Researcher: One helical leucine of the target, a bacterial S-adenosylmethionine decarboxylase proenzyme, lies against an arginine and two phenylalanines of the starting minibinder.

The target is: MKQLGTHLVLDAWQAPQALLDDPETIRRTLTEATAAGHATLIDLHVHQFSPHGVTATATLAESHIAIHTWPEHGYFAADLFFCGRGDPRQALALLQTSLQAQRVQVREIERGFPAPCDRPSEAQAPESAVA

The binder starts as: GELSEEEVVEGFNFKLALAAAPMRRIRFFARKIRKTGSSEKRKEYIKNLAVAAKNFKKFYKEAYEYLLQIKSKKTKAKALKAFKAVPQ

Predicted structure:
């Protein structure tokens, strides 16, 4: 089996609204998470929505981190896709700790090979394939 | 078995980074507590500050446990300086 990348998909709950609705907090958090994951930041885009919410995407030399917040729900979703050297779990731990999420769910998805087989029931079923 | 010196130093640096973020949150929520006129929001900020304090204590202790494992005196002195530089 040849794995080209590790994709961590994070759901996070019970995070303080004041942190999730602050674009400078999100910007700093992604910068620090990138460093904790031993990745190189190429570009970081942060957009604040009205009335609430922040979306940010960090393009990394071998990777990306994306986050979207719902401050009104104390919730954020993030994904960390690392294709080379680096530690996506350290980056994820920094993200979770910095935003003070008290409950998380992490799904790890291996990206690359093997390609799925031609048996539709097995190819359709996994929640990881949908998420 | 045993962690290499490089692995020990990496563990220290990682746990110290995990401790530093909660310290910034303690300051953030302390400011919110002082500025808010809402008793309901003040209670929420106090709760959030407590979470940050708990996280800081946990990761700061874990960083110290790594620091004790550093064998090189020069490396350990550098790590100790960084450890003491984290605000309390």

What is the evidence for how they meet?

Modeller: Every structure and binding verdict here comes from computation, not experiment. The leucine is the target's Leu19, and the binder approaches the site with its first two helices.

Researcher: Take L18I. In the binder's first helix, Leu18 rests against the target's Ala93 and Leu94.

Modeller: The variant is a poorer predicted binder. Ile18 keeps both contacts and adds the target's Thr97, but the binder's Val51 loses the target's Gln100. Branching nearer the backbone may shift how the helix sits.

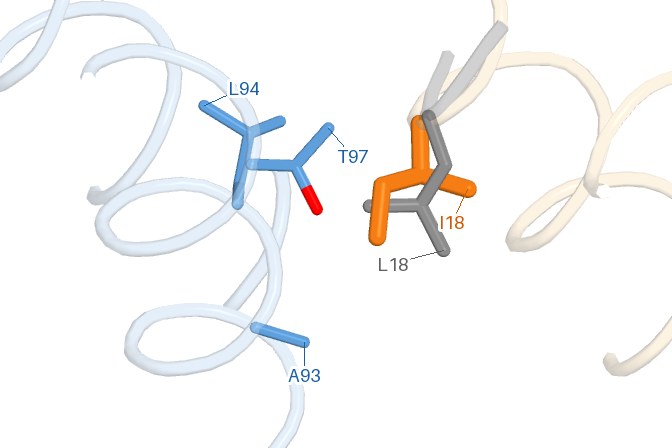
L18I beside the target's Ala93, Leu94 and Thr97, with the old side chain gray, the new one orange and target residues blue. Only one of the repeated predictions is pictured each time, with dashes for its possible hydrogen bonds; the text counts only contacts that most of the models share.

Researcher: What about A21R? The binder's Ala21, a turn along, touches the target's Ser98.

Modeller: Predicted affinity is far lower, and no reliable binding arrangement emerges. Arginine probably cannot fit where a methyl group sat.

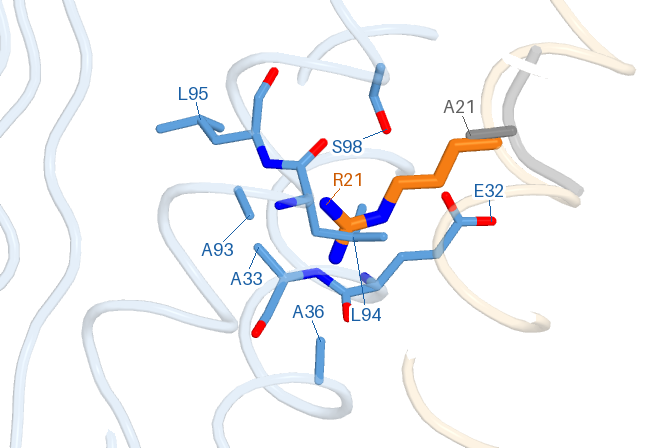
A21R among target residues including Glu32, Leu94 and Ser98.

Researcher: K47Y changes a residue in the binder's second helix that has no lasting target contact.

Modeller: The modelled interface deteriorates sharply, leaving the binder's placement uncertain. The contacts do not explain why.

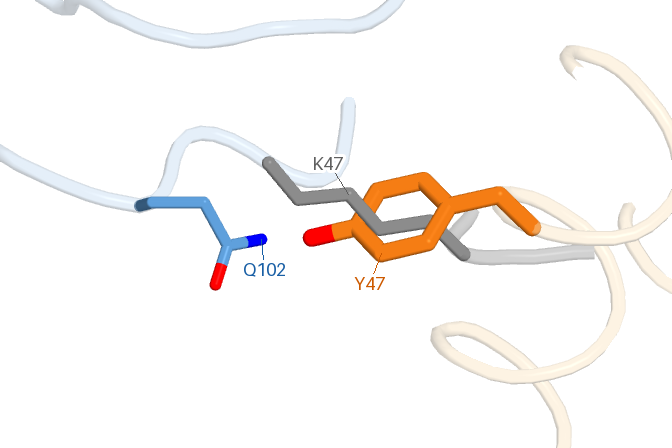
K47Y near the target's Gln102.

Researcher: And F14T? In the binder's first helix, Phe14 leans on the target's Gln90.

Modeller: That is expected to hurt badly, and the complex has no dependable geometry. Threonine likely cannot replace the ring's broad contact, and it suits helices less well.

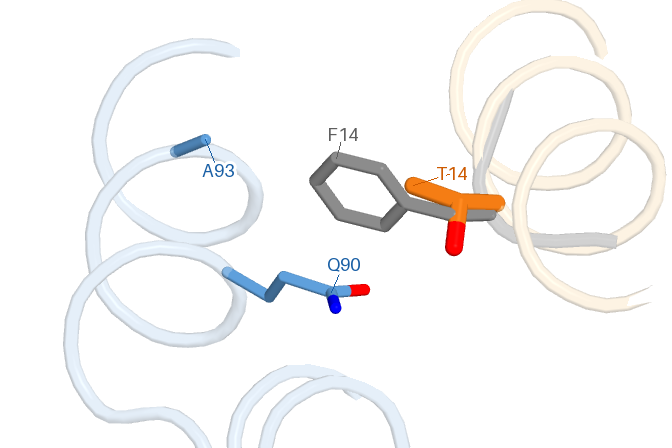
F14T with the target's Gln90 and Ala93.

Researcher: V51T puts a hydroxyl where the binder's second-helix Val51 meets the target's Gln100.

Modeller: Predicted affinity is about the same. Thr51 only grazes the target's Gln100 and Gln102, and its similar shape may make the change matter little. Valine stays.

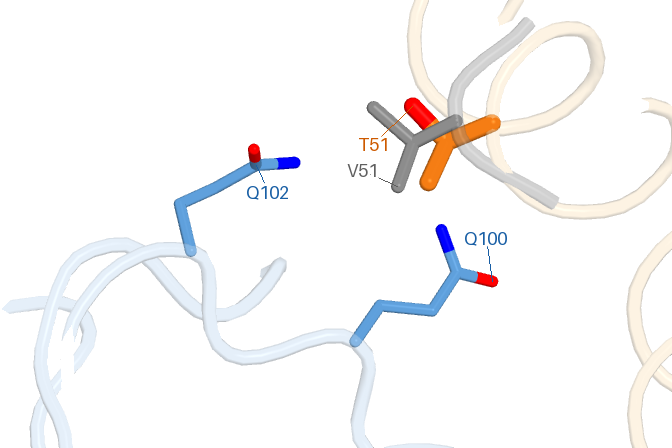
V51T beside the target's Gln100 and Gln102.

Researcher: How about E10Y? Early in the binder's first helix, Glu10 hydrogen-bonds to the target's loop residue His38.

Modeller: It is predicted to impair binding. Tyr10 leaves His38 to lie against the target's Gln90 and hydrogen-bond with it. The bulky ring may suit this end of the site poorly.

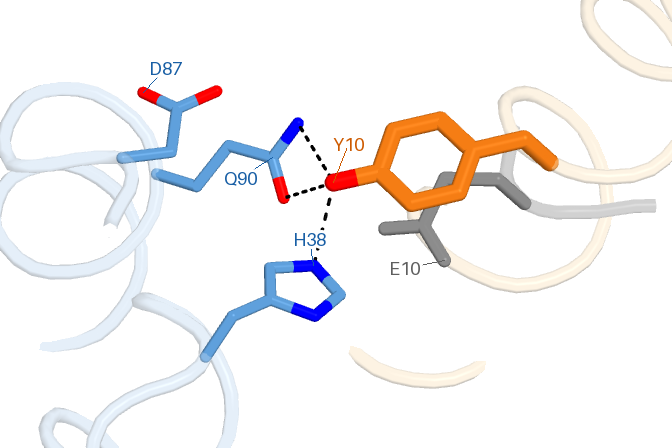
E10Y with the target's His38, Asp87 and Gln90.

Researcher: E10N puts a short amide in place of that same His38 partner.

Modeller: The modelled interface is essentially unchanged, although Asn10 makes no persistent contact. So the His38 bond seems dispensable, and its loss alone is unlikely to explain tyrosine's result. Glu10 remains.

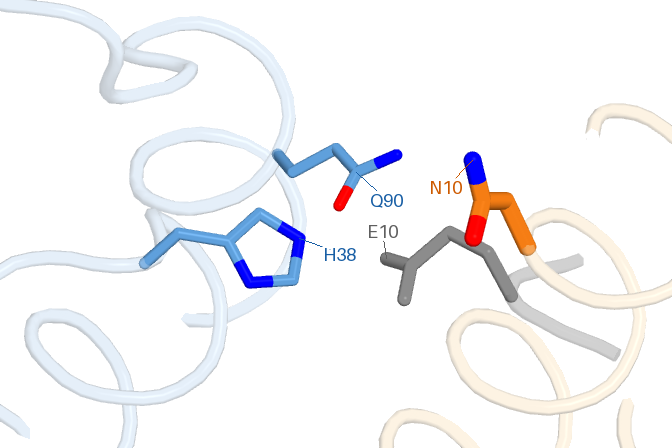
E10N near the target's His38 and Gln90.

Researcher: Consider F29V. The binder's Phe29, in the first helix, covers the target's Pro16 and Leu19.

Modeller: This is a much poorer predicted binder, with no convincing placement. Valine is probably too short to span those two nonpolar side chains.

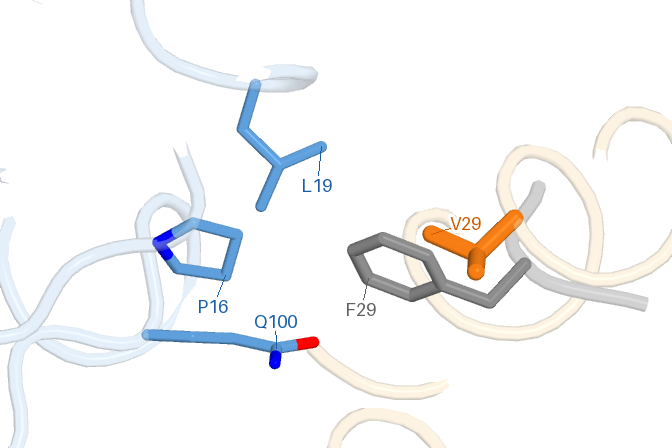
F29V with the target's Pro16, Leu19 and Gln100.

Researcher: And F29M, with a longer, flexible side chain facing that pair?

Modeller: Predicted affinity drops steeply, and the docking is again uncertain. Hydrophobicity alone seems insufficient, so the flat, rigid ring may be what counts.

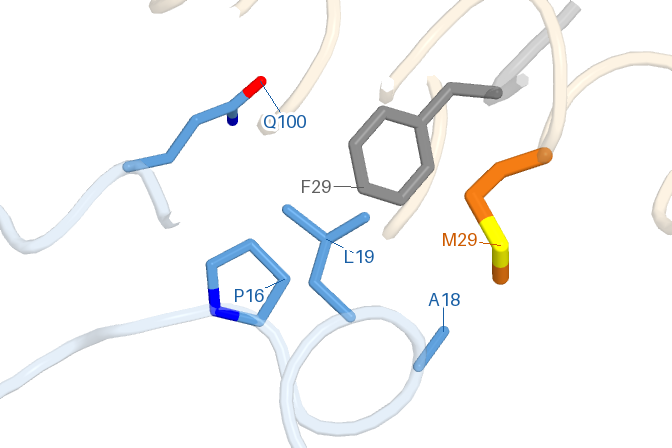
F29M with the target's Pro16, Ala18, Leu19 and Gln100.

Researcher: A21N puts an amide where the binder's Ala21 touches the target's Ser98.

Modeller: It is expected to hurt severely, with no trustworthy complex. Taken with arginine, this suggests little room for anything larger or more polar than alanine.

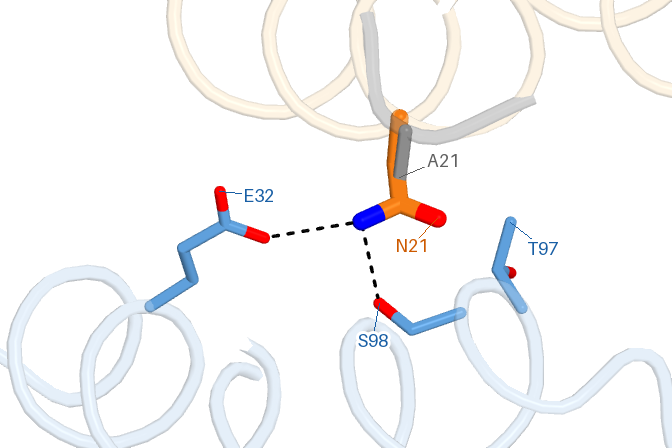
A21N with the target's Glu32, Thr97 and Ser98.

Researcher: What of R25I? The binder's first-helix Arg25 lies against the target's Leu19 and Gln100, and hydrogen-bonds to its Thr29 and Ser98 backbone.

Modeller: The modelled interface improves greatly, making this the running best. Ile25 gives up both hydrogen bonds and nestles against Leu19 and Ser98, while the binder's Phe28 gains the target's Asp22. A compact hydrocarbon probably suits Leu19 better, and avoids the cost of stripping water from a charge.

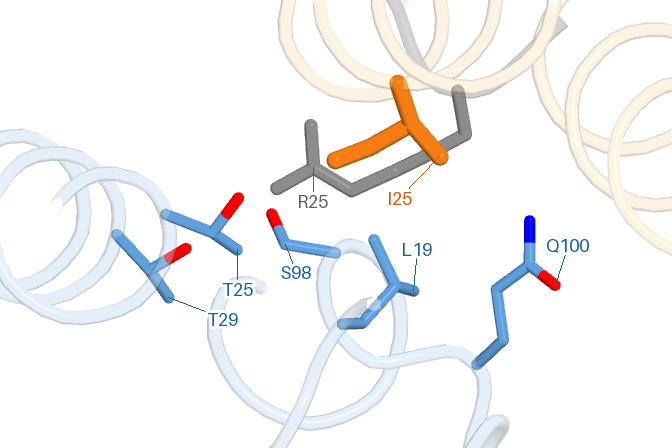
R25I among the target's Leu19, Thr25, Thr29, Ser98 and Gln100.

Researcher: With Ile25 in place, take N48L. The binder's second-helix Asn48 touches the target's Pro16 and makes a backbone hydrogen bond with its Gln100.

Modeller: Predicted affinity is lower. Leu48 keeps both interactions, and the binder's Arg24 even loses its close approach to the target's like-charged Arg28. These contacts leave the decline unexplained.

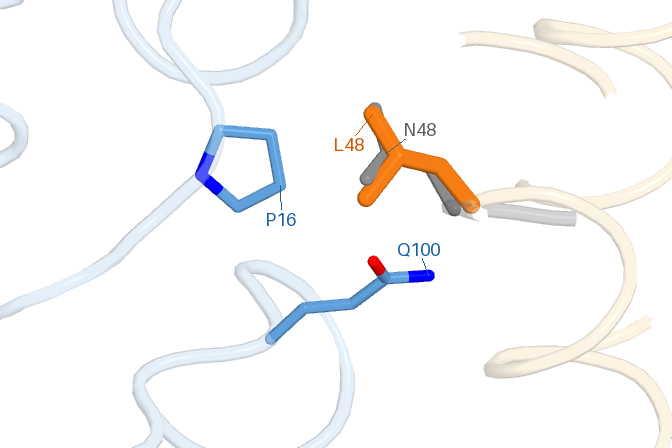
N48L beside the target's Pro16 and Gln100.

Researcher: F28D replaces a ring on the binder's first helix that contacts the target's Ala18, Leu19 and Asp22.

Modeller: Predicted binding holds roughly level. Asp28 has no stable target contact and the binder's Ile25 loses the target's Ser98, while its Val51 gains the target's Gln102. Why this costs so little is unclear. Phe28 is kept.

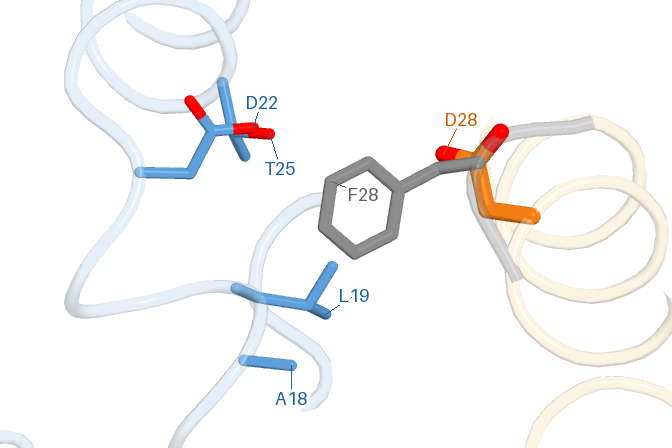
F28D with the target's Ala18, Leu19, Asp22 and Thr25.

Researcher: V51E adds a charge where the binder's Val51 touches the target's Gln100.

Modeller: It is expected to make little difference. Glu51 keeps that contact and hydrogen-bonds to the target's Gln102, but the cost of desolvating a carboxylate may cancel the gain. The running best stands.

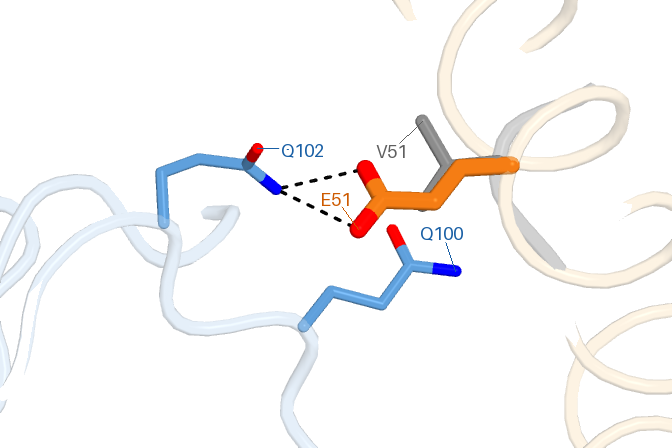
V51E beside the target's Gln100 and Gln102.

Researcher: What happens with L18F, where the binder's Leu18 meets the target's Ala93 and Leu94?

Modeller: The variant is a far poorer predicted binder. Phe18 lies against the target's Ala35 and Ala36 instead. The binder's Pro22 loses the target's Thr97, and its Ile25 loses Ser98. The ring seems too large for leucine's place and appears to displace the helix.

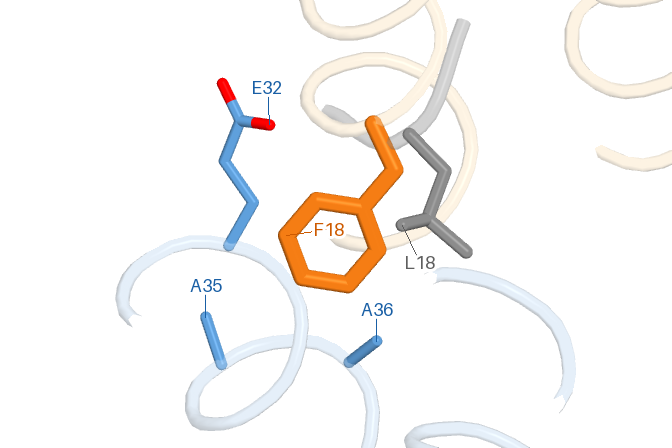
L18F with the target's Glu32, Ala35 and Ala36.

Researcher: V51Q offers a neutral amide at the binder's Val51 contact with the target's Gln100.

Modeller: This is predicted to improve binding and joins Ile25 in the running best. Gln51 still rests on Gln100. More reach than valine or threonine, without glutamate's charge, may suit this polar patch, though no new hydrogen bond from Gln51 supports that.

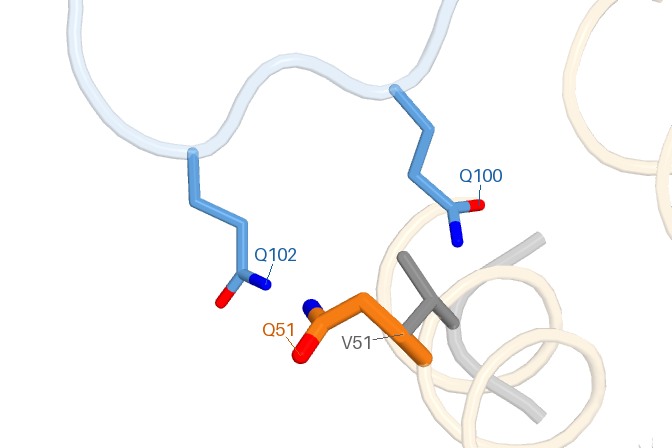
V51Q beside the target's Gln100 and Gln102.

Researcher: On that design, F28H swaps the binder's ring against the target's Ala18, Leu19 and Asp22 for a smaller, polar one.

Modeller: The modelled interface deteriorates. His28 retains only Leu19. The binder's Lys32 reaches the target's Ala18, but its Ala21 loses a contact the running best makes with the target's Thr97. Reduced coverage could contribute, though aspartate lost more at this position without a penalty.

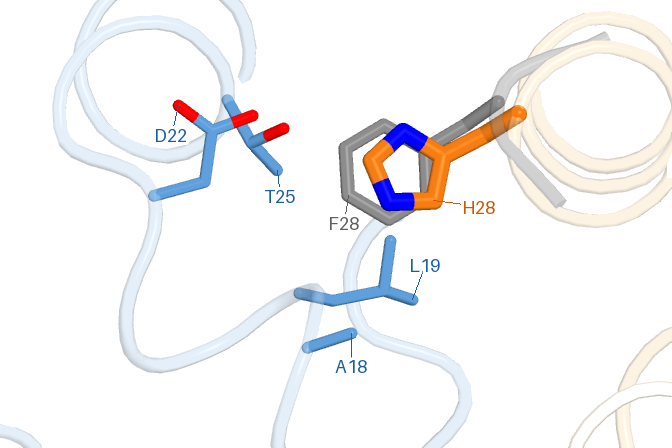
F28H with the target's Ala18, Leu19, Asp22 and Thr25.

Researcher: And F28A, leaving just a methyl toward those three target residues?

Modeller: Predicted affinity is lower. Ala28 makes no sustained contact. The binder's Lys32 and Glu10 lean on the target's Ala18 and His38 respectively, while its Ala21 again loses Thr97. That shared loss suggests the helix shifts. Aspartate was assessed before Gln51 arrived, so the comparison with it is imperfect.

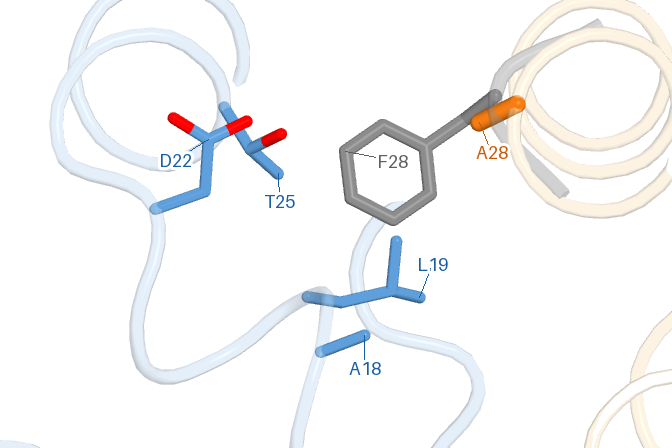
F28A with the target's Ala18, Leu19, Asp22 and Thr25.

Researcher: Which design comes out best overall?

Modeller: R25I/V51Q is a far better predicted binder than the start, with a confidently modelled interface.

Its sequence is: GELSEEEVVEGFNFKLALAAAPMRIIRFFARKIRKTGSSEKRKEYIKNLAQAAKNFKKFYKEAYEYLLQIKSKKTKAKALKAFKAVPQ

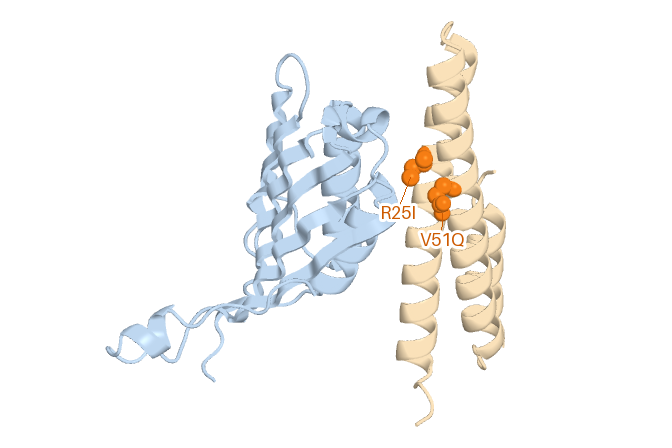
The whole final complex, with the target pale blue, the binder pale orange and the changed side chains, Ile25 and Gln51, as orange spheres.

Researcher: So what does this target want from a binder?

Modeller: The predictions favor nonpolar cover for the target's Pro16 and Leu19, with the binder supplying a compact Ile25 and an aromatic Phe29. Phe28 extends that cover, though the case for it is less firm.

Along the target helix from Gln90 to Ser98, they favor a close fit by the binder: a ring at 14, leucine at 18 and a small alanine at 21. Facing the target's Gln100, they prefer a neutral glutamine at binder position 51, with Asn48 and Lys47 retained. The final model also keeps the binder's Pro22 and Phe59 against the target's Thr97, and its Arg24 in a salt bridge with the target's Glu32, but those positions are untested.

On the binder, the predictions argue against arginine at 25, larger side chains at 21, isoleucine or a ring at 18, tyrosine at 10 or 47, and removing the rings at 14 and 29. Here they tend to reward side chains that fit over those that offer a hydrogen bond.